The binder covered a largely helical surface of the SPOUT methyltransferase from Filifactor alocis. Aromatic side chains from a helix near the target's N terminus lay beside the hydrophobic face of a later helix, with a loop along one edge and charged residues around the rim.

The target sequence: MNITIVEPKQKRNSFYQKAIEEYEKRLTRYVKLKKVHQLDKKWQNKEGCIVLKIETGTDTVSSEELAEKIAEYTVSGNSHLVFCLEEVAQKEAQEMVPLSFCSLPISKEMKSVLLREQLYRAYRILNHEPYHK

The starting design, a 71-residue minibinder: GLTLAEKYDRIFILAAEFLEKKGVSTDIIFDFANSGPKKARELLAYMRKIDPDYDDSEFEELIEEVEEEEQ

Backbone model:
Amino acid sequence: MNITIVEPKQKRNSFYQKAIEEYEKRLTRYVKLKKVHQLDKKWQNKEGCIVLKIETGTDTVSSEELAEKIAEYTVSGNSHLVFCLEEVAQKEAQEMVPLSFCSLPISKEMKSVLLREQLYRAYRILNHEPYHK
Amino acid sequence: GLTLAEKYDRIFILAAEFLEKKGVSTDIIFDFANSGPKKARELLAYMRKIDPDYDDSEFEELIEEVEEEEQ
């Protein structure tokens, strides 16, 4: 599975930066991970590529539900998932799969960490491995 | 003044600094991150259980502020 995270270029607090690096390290055992600062519009029309928009909302997805979605995407022949944290025009967002992990109005830095933590937790579930240490 | 997002950031950073100082994993912060002021109070209760002598005055003040903004 290839995962691309689209997020704004920004300076980060040292806590968030350390957390991002740790979860990315853990994730590389399961996926090929890339980080970019701009959505490539070609991804929305590419076969085998699913583009998801990370939103704040009350209809949040559990780690178990995320694991199930990833498994379904894989079985359907998708090899590339793009998670977009960057603000996009409403017309572009309408063509993406909406996804929310959190109902709180959290910062962009926290959203970046939370996405990675939730992905890691989902892959632990898919591999039947314990998460909390 | 701080925005609501900045207040939640400060809450999470204070919790992280506390947990790191105590040698406790910060992963648990993300279990609380998705749930609003009620979960921030559960995080505070967890921290008080670890160290009852922790000076939590800034932490509690931030919680009160986010609770007021949620109304």

The binder's first helix lay against target F15, Y16, M110 and the loop from L104 to S107, while its second reached across to target Y23, R26, E117 and R121. All structures and effects on binding described here were computed, reflecting a prediction model's assessment of the interface, and none was measured. Each variant was made from the best design so far, the baseline.

F30P, in the binder's second helix, underperformed the starting design in silico by a wide margin. The phenylalanine had nestled among target F15, Y23, M110, V113 and E117, and with proline the binder could not be placed reliably. Proline both removes the ring and interrupts helical hydrogen bonding, so either could have been responsible.

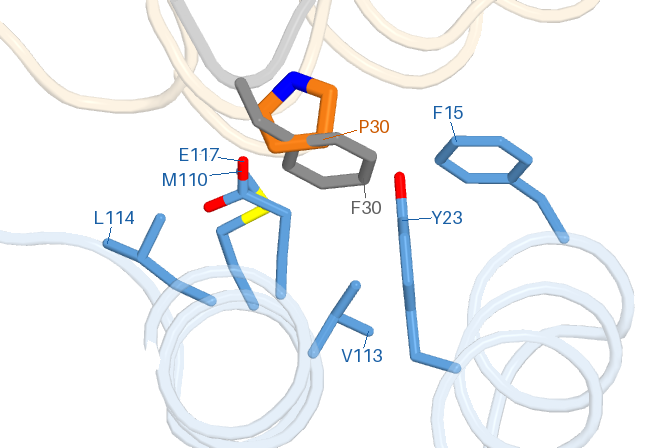
F30P overlaid on the earlier pose, with the old side chain gray, the new one orange, and target F15, Y23, M110, V113, L114 and E117 blue. Here and below, any dashes link polar atoms that lie close in one sampled model; the text counts only contacts that most of the models share.

D9L, in the first helix, also underperformed badly in silico. The aspartate had hydrogen-bonded to target Y16 and S107, which a leucine side chain cannot do, and no convincing complex emerged. Those bonds seemed to be worth more than relief from the nearby negative charge of target E109.

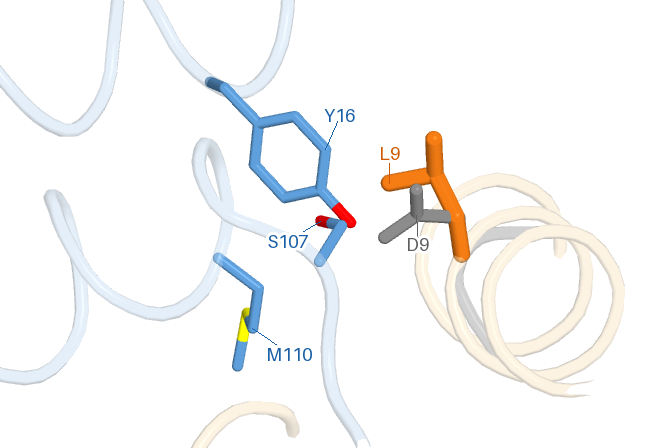
D9L overlaid on the earlier pose, beside target Y16, S107 and M110.

With E20Y, farther along the first helix, the design underperformed in silico. The glutamate had only grazed target F15 and K18, yet tyrosine left the binder's placement uncertain. Such light contacts offered little explanation.

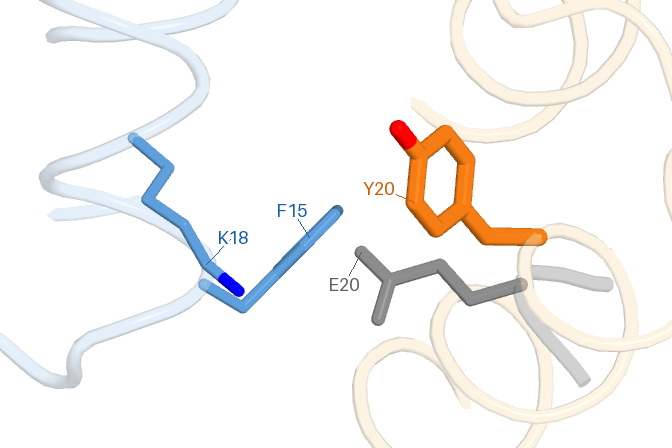
E20Y overlaid on the earlier pose, near target F15 and K18.

P37L, in the third helix, outperformed the starting design in silico and became the baseline. Proline had made no lasting contact, and leucine merely brushed target L104. Elsewhere, however, binder F12 now met target I106, and binder N34 hydrogen-bonded to the backbone of target F101, suggesting that the benefit came from how the neighboring helices settled.

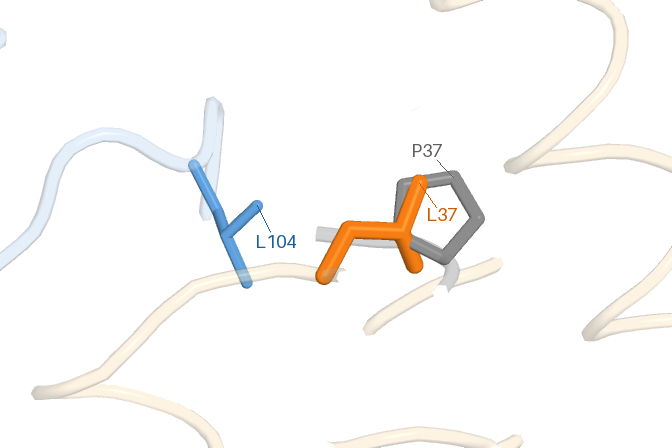
P37L beside target L104.

Changing the first helix by L4N, A5Y and E20L gave a variant that greatly underperformed in silico. Binder L4 had rested on target P105, binder A5 had skimmed the same loop, and binder E20 had lightly touched target F15. No dependable pose remained. A tyrosine at position 5 might have crowded the loop, but the changes could not be separated.

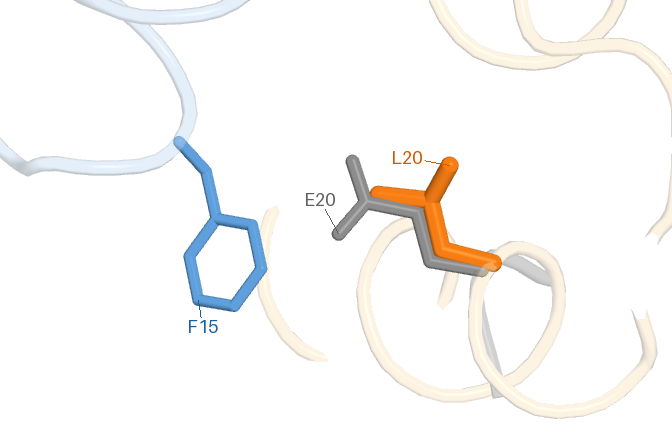
E20L overlaid on the earlier pose, near target F15.

Y54F, in a binder loop, underperformed in silico. Neither ring had a persistent contact with the target, so the interface did not explain the cost of removing the hydroxyl.

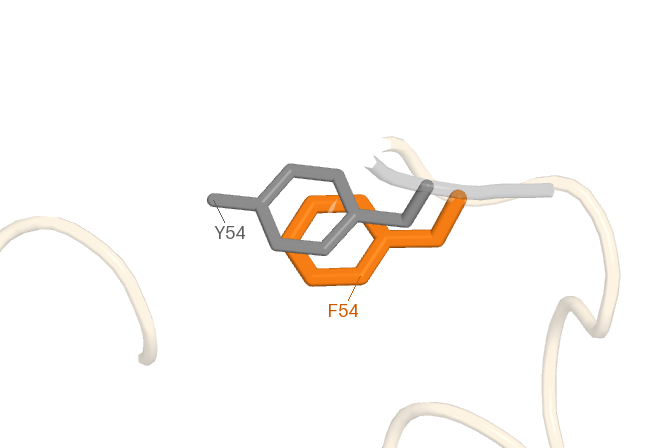
Y54F, with no target residue close enough to draw.

A16G, in the first helix, outperformed the baseline in silico and was kept. Alanine had no steady partner in that baseline, whereas glycine just reached target F15. Binder I13 also gained contact with target Y16, and binder I29 with target F15. Glycine usually destabilizes a helix, but here losing the methyl group may have let the surrounding side chains sit closer to the target's rings.

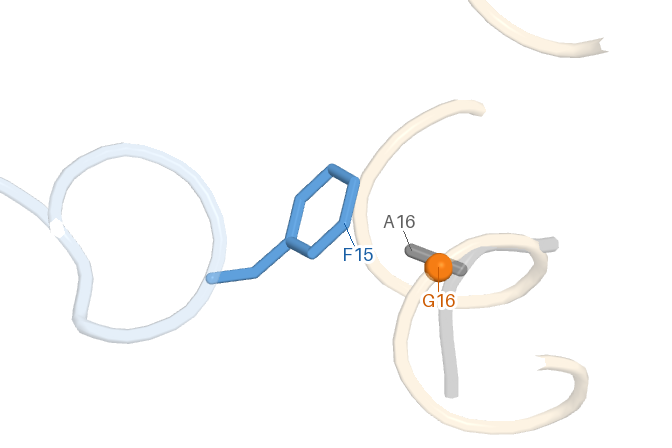
A16G next to target F15.

At the same position, G16Y underperformed heavily in silico. The new ring lay against target F15 and A19, and binder E20 gained a salt bridge to target K18, but binder D9 lost its packing against target Y16 and binder I13 left target N13. Despite the added contacts, the bulk probably disturbed the seating of the first helix.

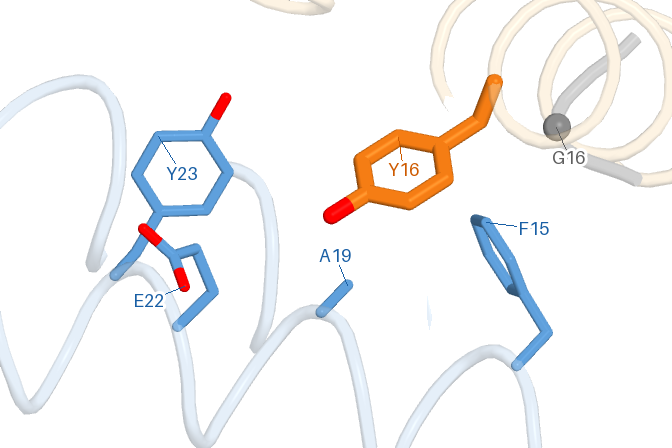
G16Y among target F15, A19, E22 and Y23.

Pairing I13V in the first helix with D27P in the second produced a variant that underperformed severely in silico. The isoleucine had leaned on target N13 and Y16, while the aspartate had made a hydrogen bond to target Y23 and a salt bridge to target R26. Afterward the binder had no well-defined position. Trading those polar interactions for a helical proline was a plausible cause, although the smaller valine may have contributed.

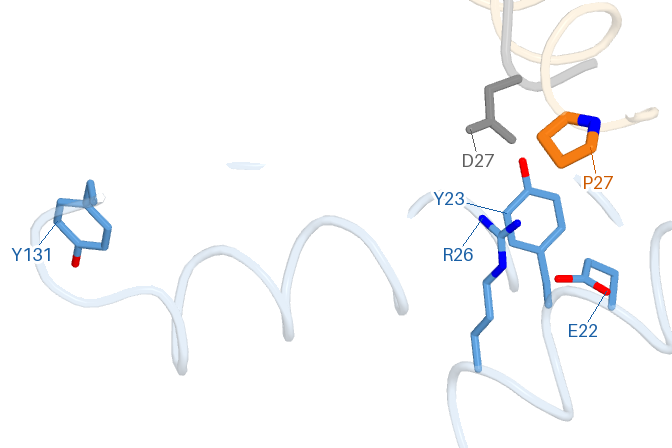
D27P near target E22, Y23, R26 and Y131.

G16Y combined with D27I likewise underperformed by a large margin in silico. The tyrosine again met target F15, and the isoleucine lay against target R121 and Y131 in place of the aspartate's bonds to target Y23 and R26. Binder E20 and T26 both came away from target F15. Since G16Y had been very costly alone, this said little about D27I.

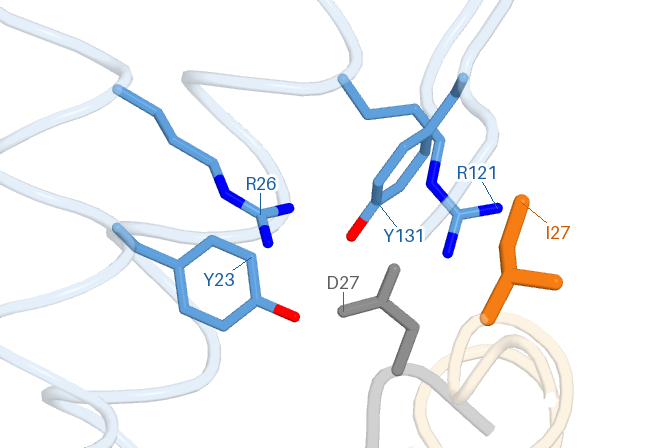
D27I with target Y23, R26, R121 and Y131.

Y8V and N34A, in the first and second helices, together underperformed in silico. Tyrosine had covered target L104 and P105, and asparagine had bonded to the backbone of target F101 while touching target Q118. Both smaller replacements made only glancing contacts, and binder F12 lost target I106. New packing elsewhere along the target loop apparently did not compensate.

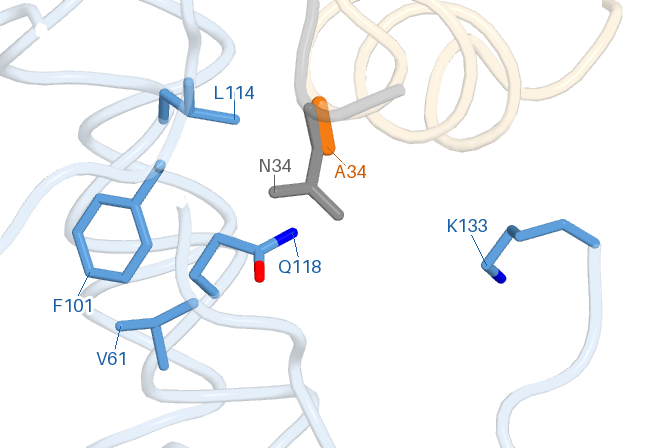
N34A with nearby target residues including F101, L114 and Q118.

The variant carrying L4A in the first helix and E61R in the fourth outperformed the baseline in silico, and both changes were carried forward. Alanine still sat on target P105, and binder Y8 now reached target I106, while binder position 61 had no steady contact before or after. The shorter side chain may have eased the fit against the loop, but an indirect effect of the charge reversal was also possible.

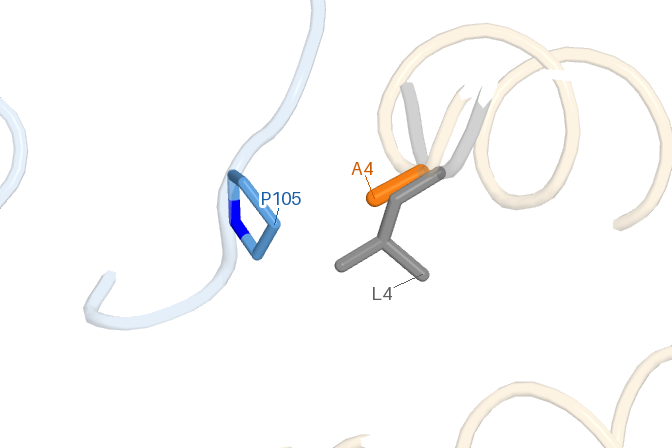
L4A against target P105.

D27N performed on a par with the baseline in silico and was not adopted. Asparagine kept the hydrogen bond to target Y23 and lost the salt bridge to target R26, while adding hydrogen bonds to target Y131 and the backbone of target H132. The charge therefore seemed dispensable when other polar contacts took its place.

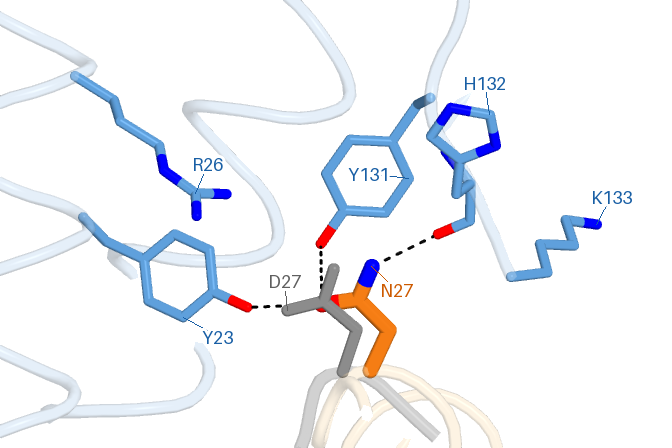
D27N among target Y23, R26, Y131, H132 and K133.

The reversion L37P underperformed in silico, so leucine stayed. Its light touch on target L104 disappeared, and binder Y8 and F12 both lost target I106, although binder A5 gained a backbone hydrogen bond to target P105. This mirrored the earlier result and supported the idea that position 37 influenced how the first helix met the loop.

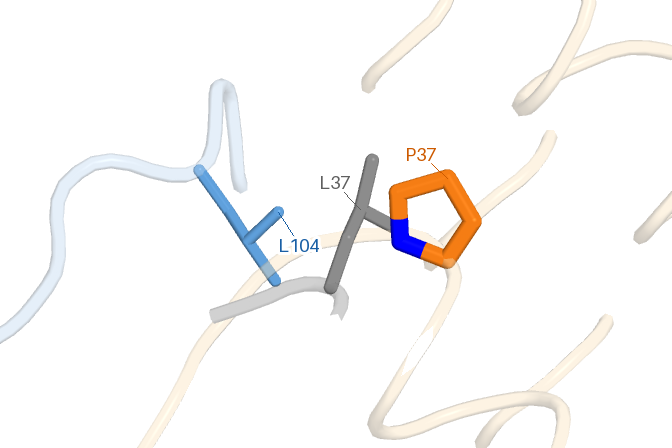
L37P beside target L104.

I29V and N34R in the second helix, together with E42D in the third, outperformed the baseline in silico, and all were retained. Arginine gave up the bond to the backbone of target F101 but stretched along target L114, E117, Q118 and R121, forming a salt bridge with E117 despite the positive charge of R121. Valine still touched target F15, binder F30 picked up target F15 and A19, and position 42 made no lasting contact. The arginine was an attractive explanation, but it was never tested alone.

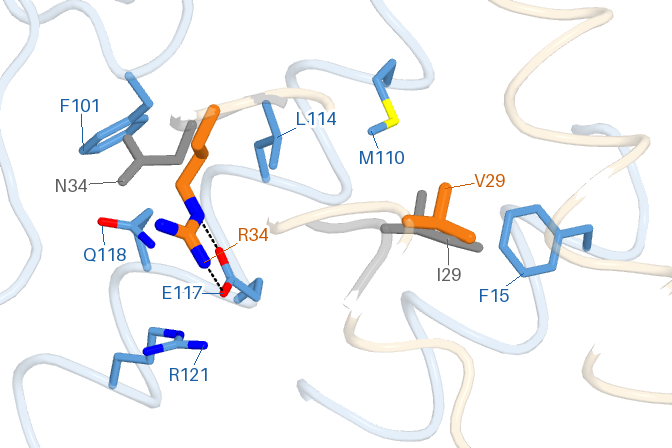
N34R and I29V with target F15, F101, M110, L114, E117, Q118 and R121.

D31E in the second helix plus Y54F in the loop roughly matched the baseline in silico, and neither was kept. The aspartate had formed a salt bridge with target R121 while lying close to the like-charged target E117; glutamate only grazed R121. A lost attraction and a lost repulsion may have offset each other. Position 54 again made no steady contact, and the earlier cost of Y54F was not evident in this combination.

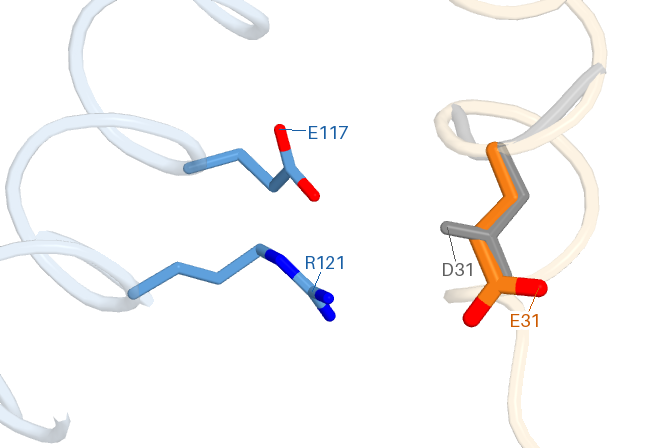
D31E near target E117 and R121.

A5M, D9L and F12W, all in the first helix, strongly underperformed in silico. The original residues had engaged target Y16, I106, S107 and M110, and their replacements yielded no trustworthy pose. Removing the hydrogen bonds of binder D9 could have been enough, given the result for D9L alone, so methionine and tryptophan could not be judged.

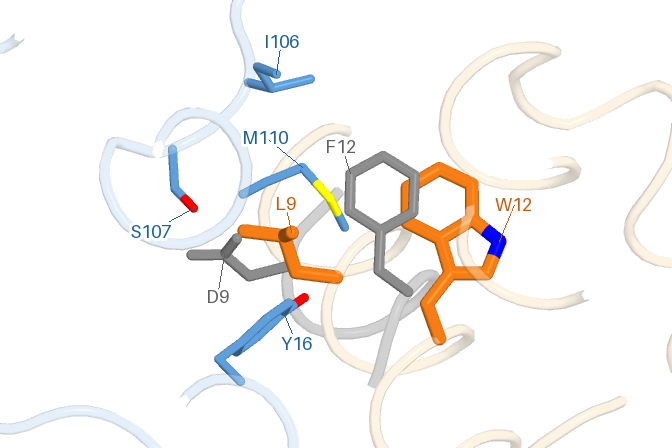
D9L and F12W with target Y16, I106, S107 and M110.

K38G, in the third helix, made no appreciable difference in silico and was left out. Neither residue engaged the target consistently.

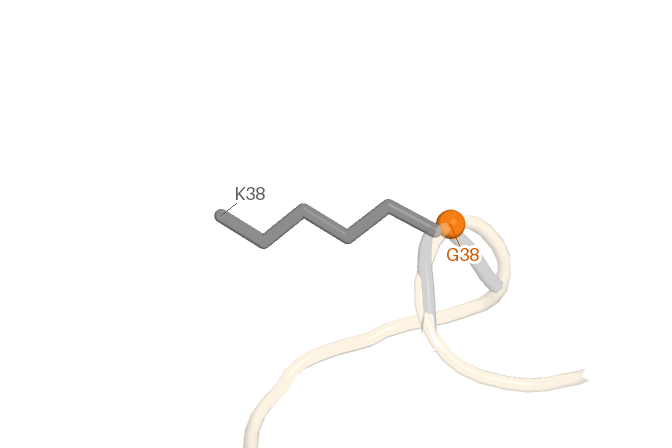
K38G, with no target residue within drawing distance.

F18S in the first helix with D31E in the second came out about level in silico, leaving the baseline unchanged. Binder position 18 had no steady target partner in either form, and this time the glutamate preserved the salt bridge to target R121. Either acid appeared acceptable at position 31.

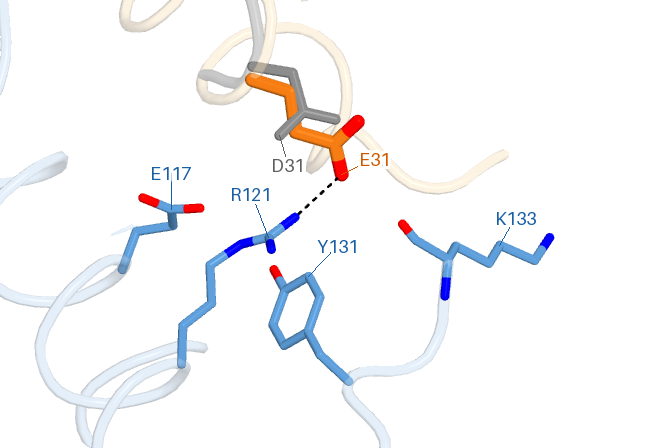
D31E with target E117, R121, Y131 and K133.

The best design overall thus carried L4A, A16G, I29V, N34R, P37L, E42D and E61R. It far outperformed the starting design in silico, and its interface was predicted with confidence.

Its sequence: GLTAAEKYDRIFILAGEFLEKKGVSTDIVFDFARSGLKKARDLLAYMRKIDPDYDDSEFERLIEEVEEEEQ

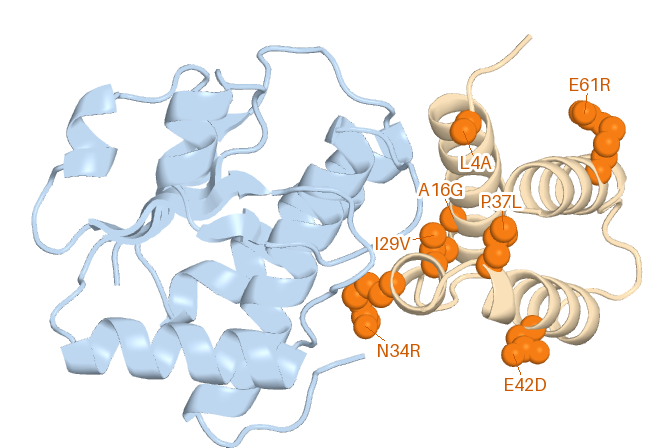
The final complex, with the target pale blue, the binder pale orange and the side chains that differ from the start as orange spheres.

For this target, the predictions favored a pair of helices presenting an aromatic center with polar contacts around it. Binder F30 occupied the patch formed by target F15, A19, Y23, M110, V113, L114 and E117, while binder Y8 and F12 covered target L104 to I106 and M110. Aliphatic side chains at binder positions 13 and 29 rested on target Y16 and F15, respectively. Position 9 was best served by an aspartate bonded to target Y16 and S107, position 16 by glycine, and position 37 by leucine rather than proline. Alanine sufficed at position 4.

Along the charged rim, the predictions favored an aspartate or asparagine at binder position 27 to hydrogen-bond with target Y23, and accepted either acid at 31 near target R121. Arginine at 34 paired with target E117, though its support came only from a combined change. The things to avoid, by the same predictions, were proline in the second helix, a hydrophobic replacement for binder D9, a bulky ring at position 16 or 20, and shortening positions 8 and 34 together.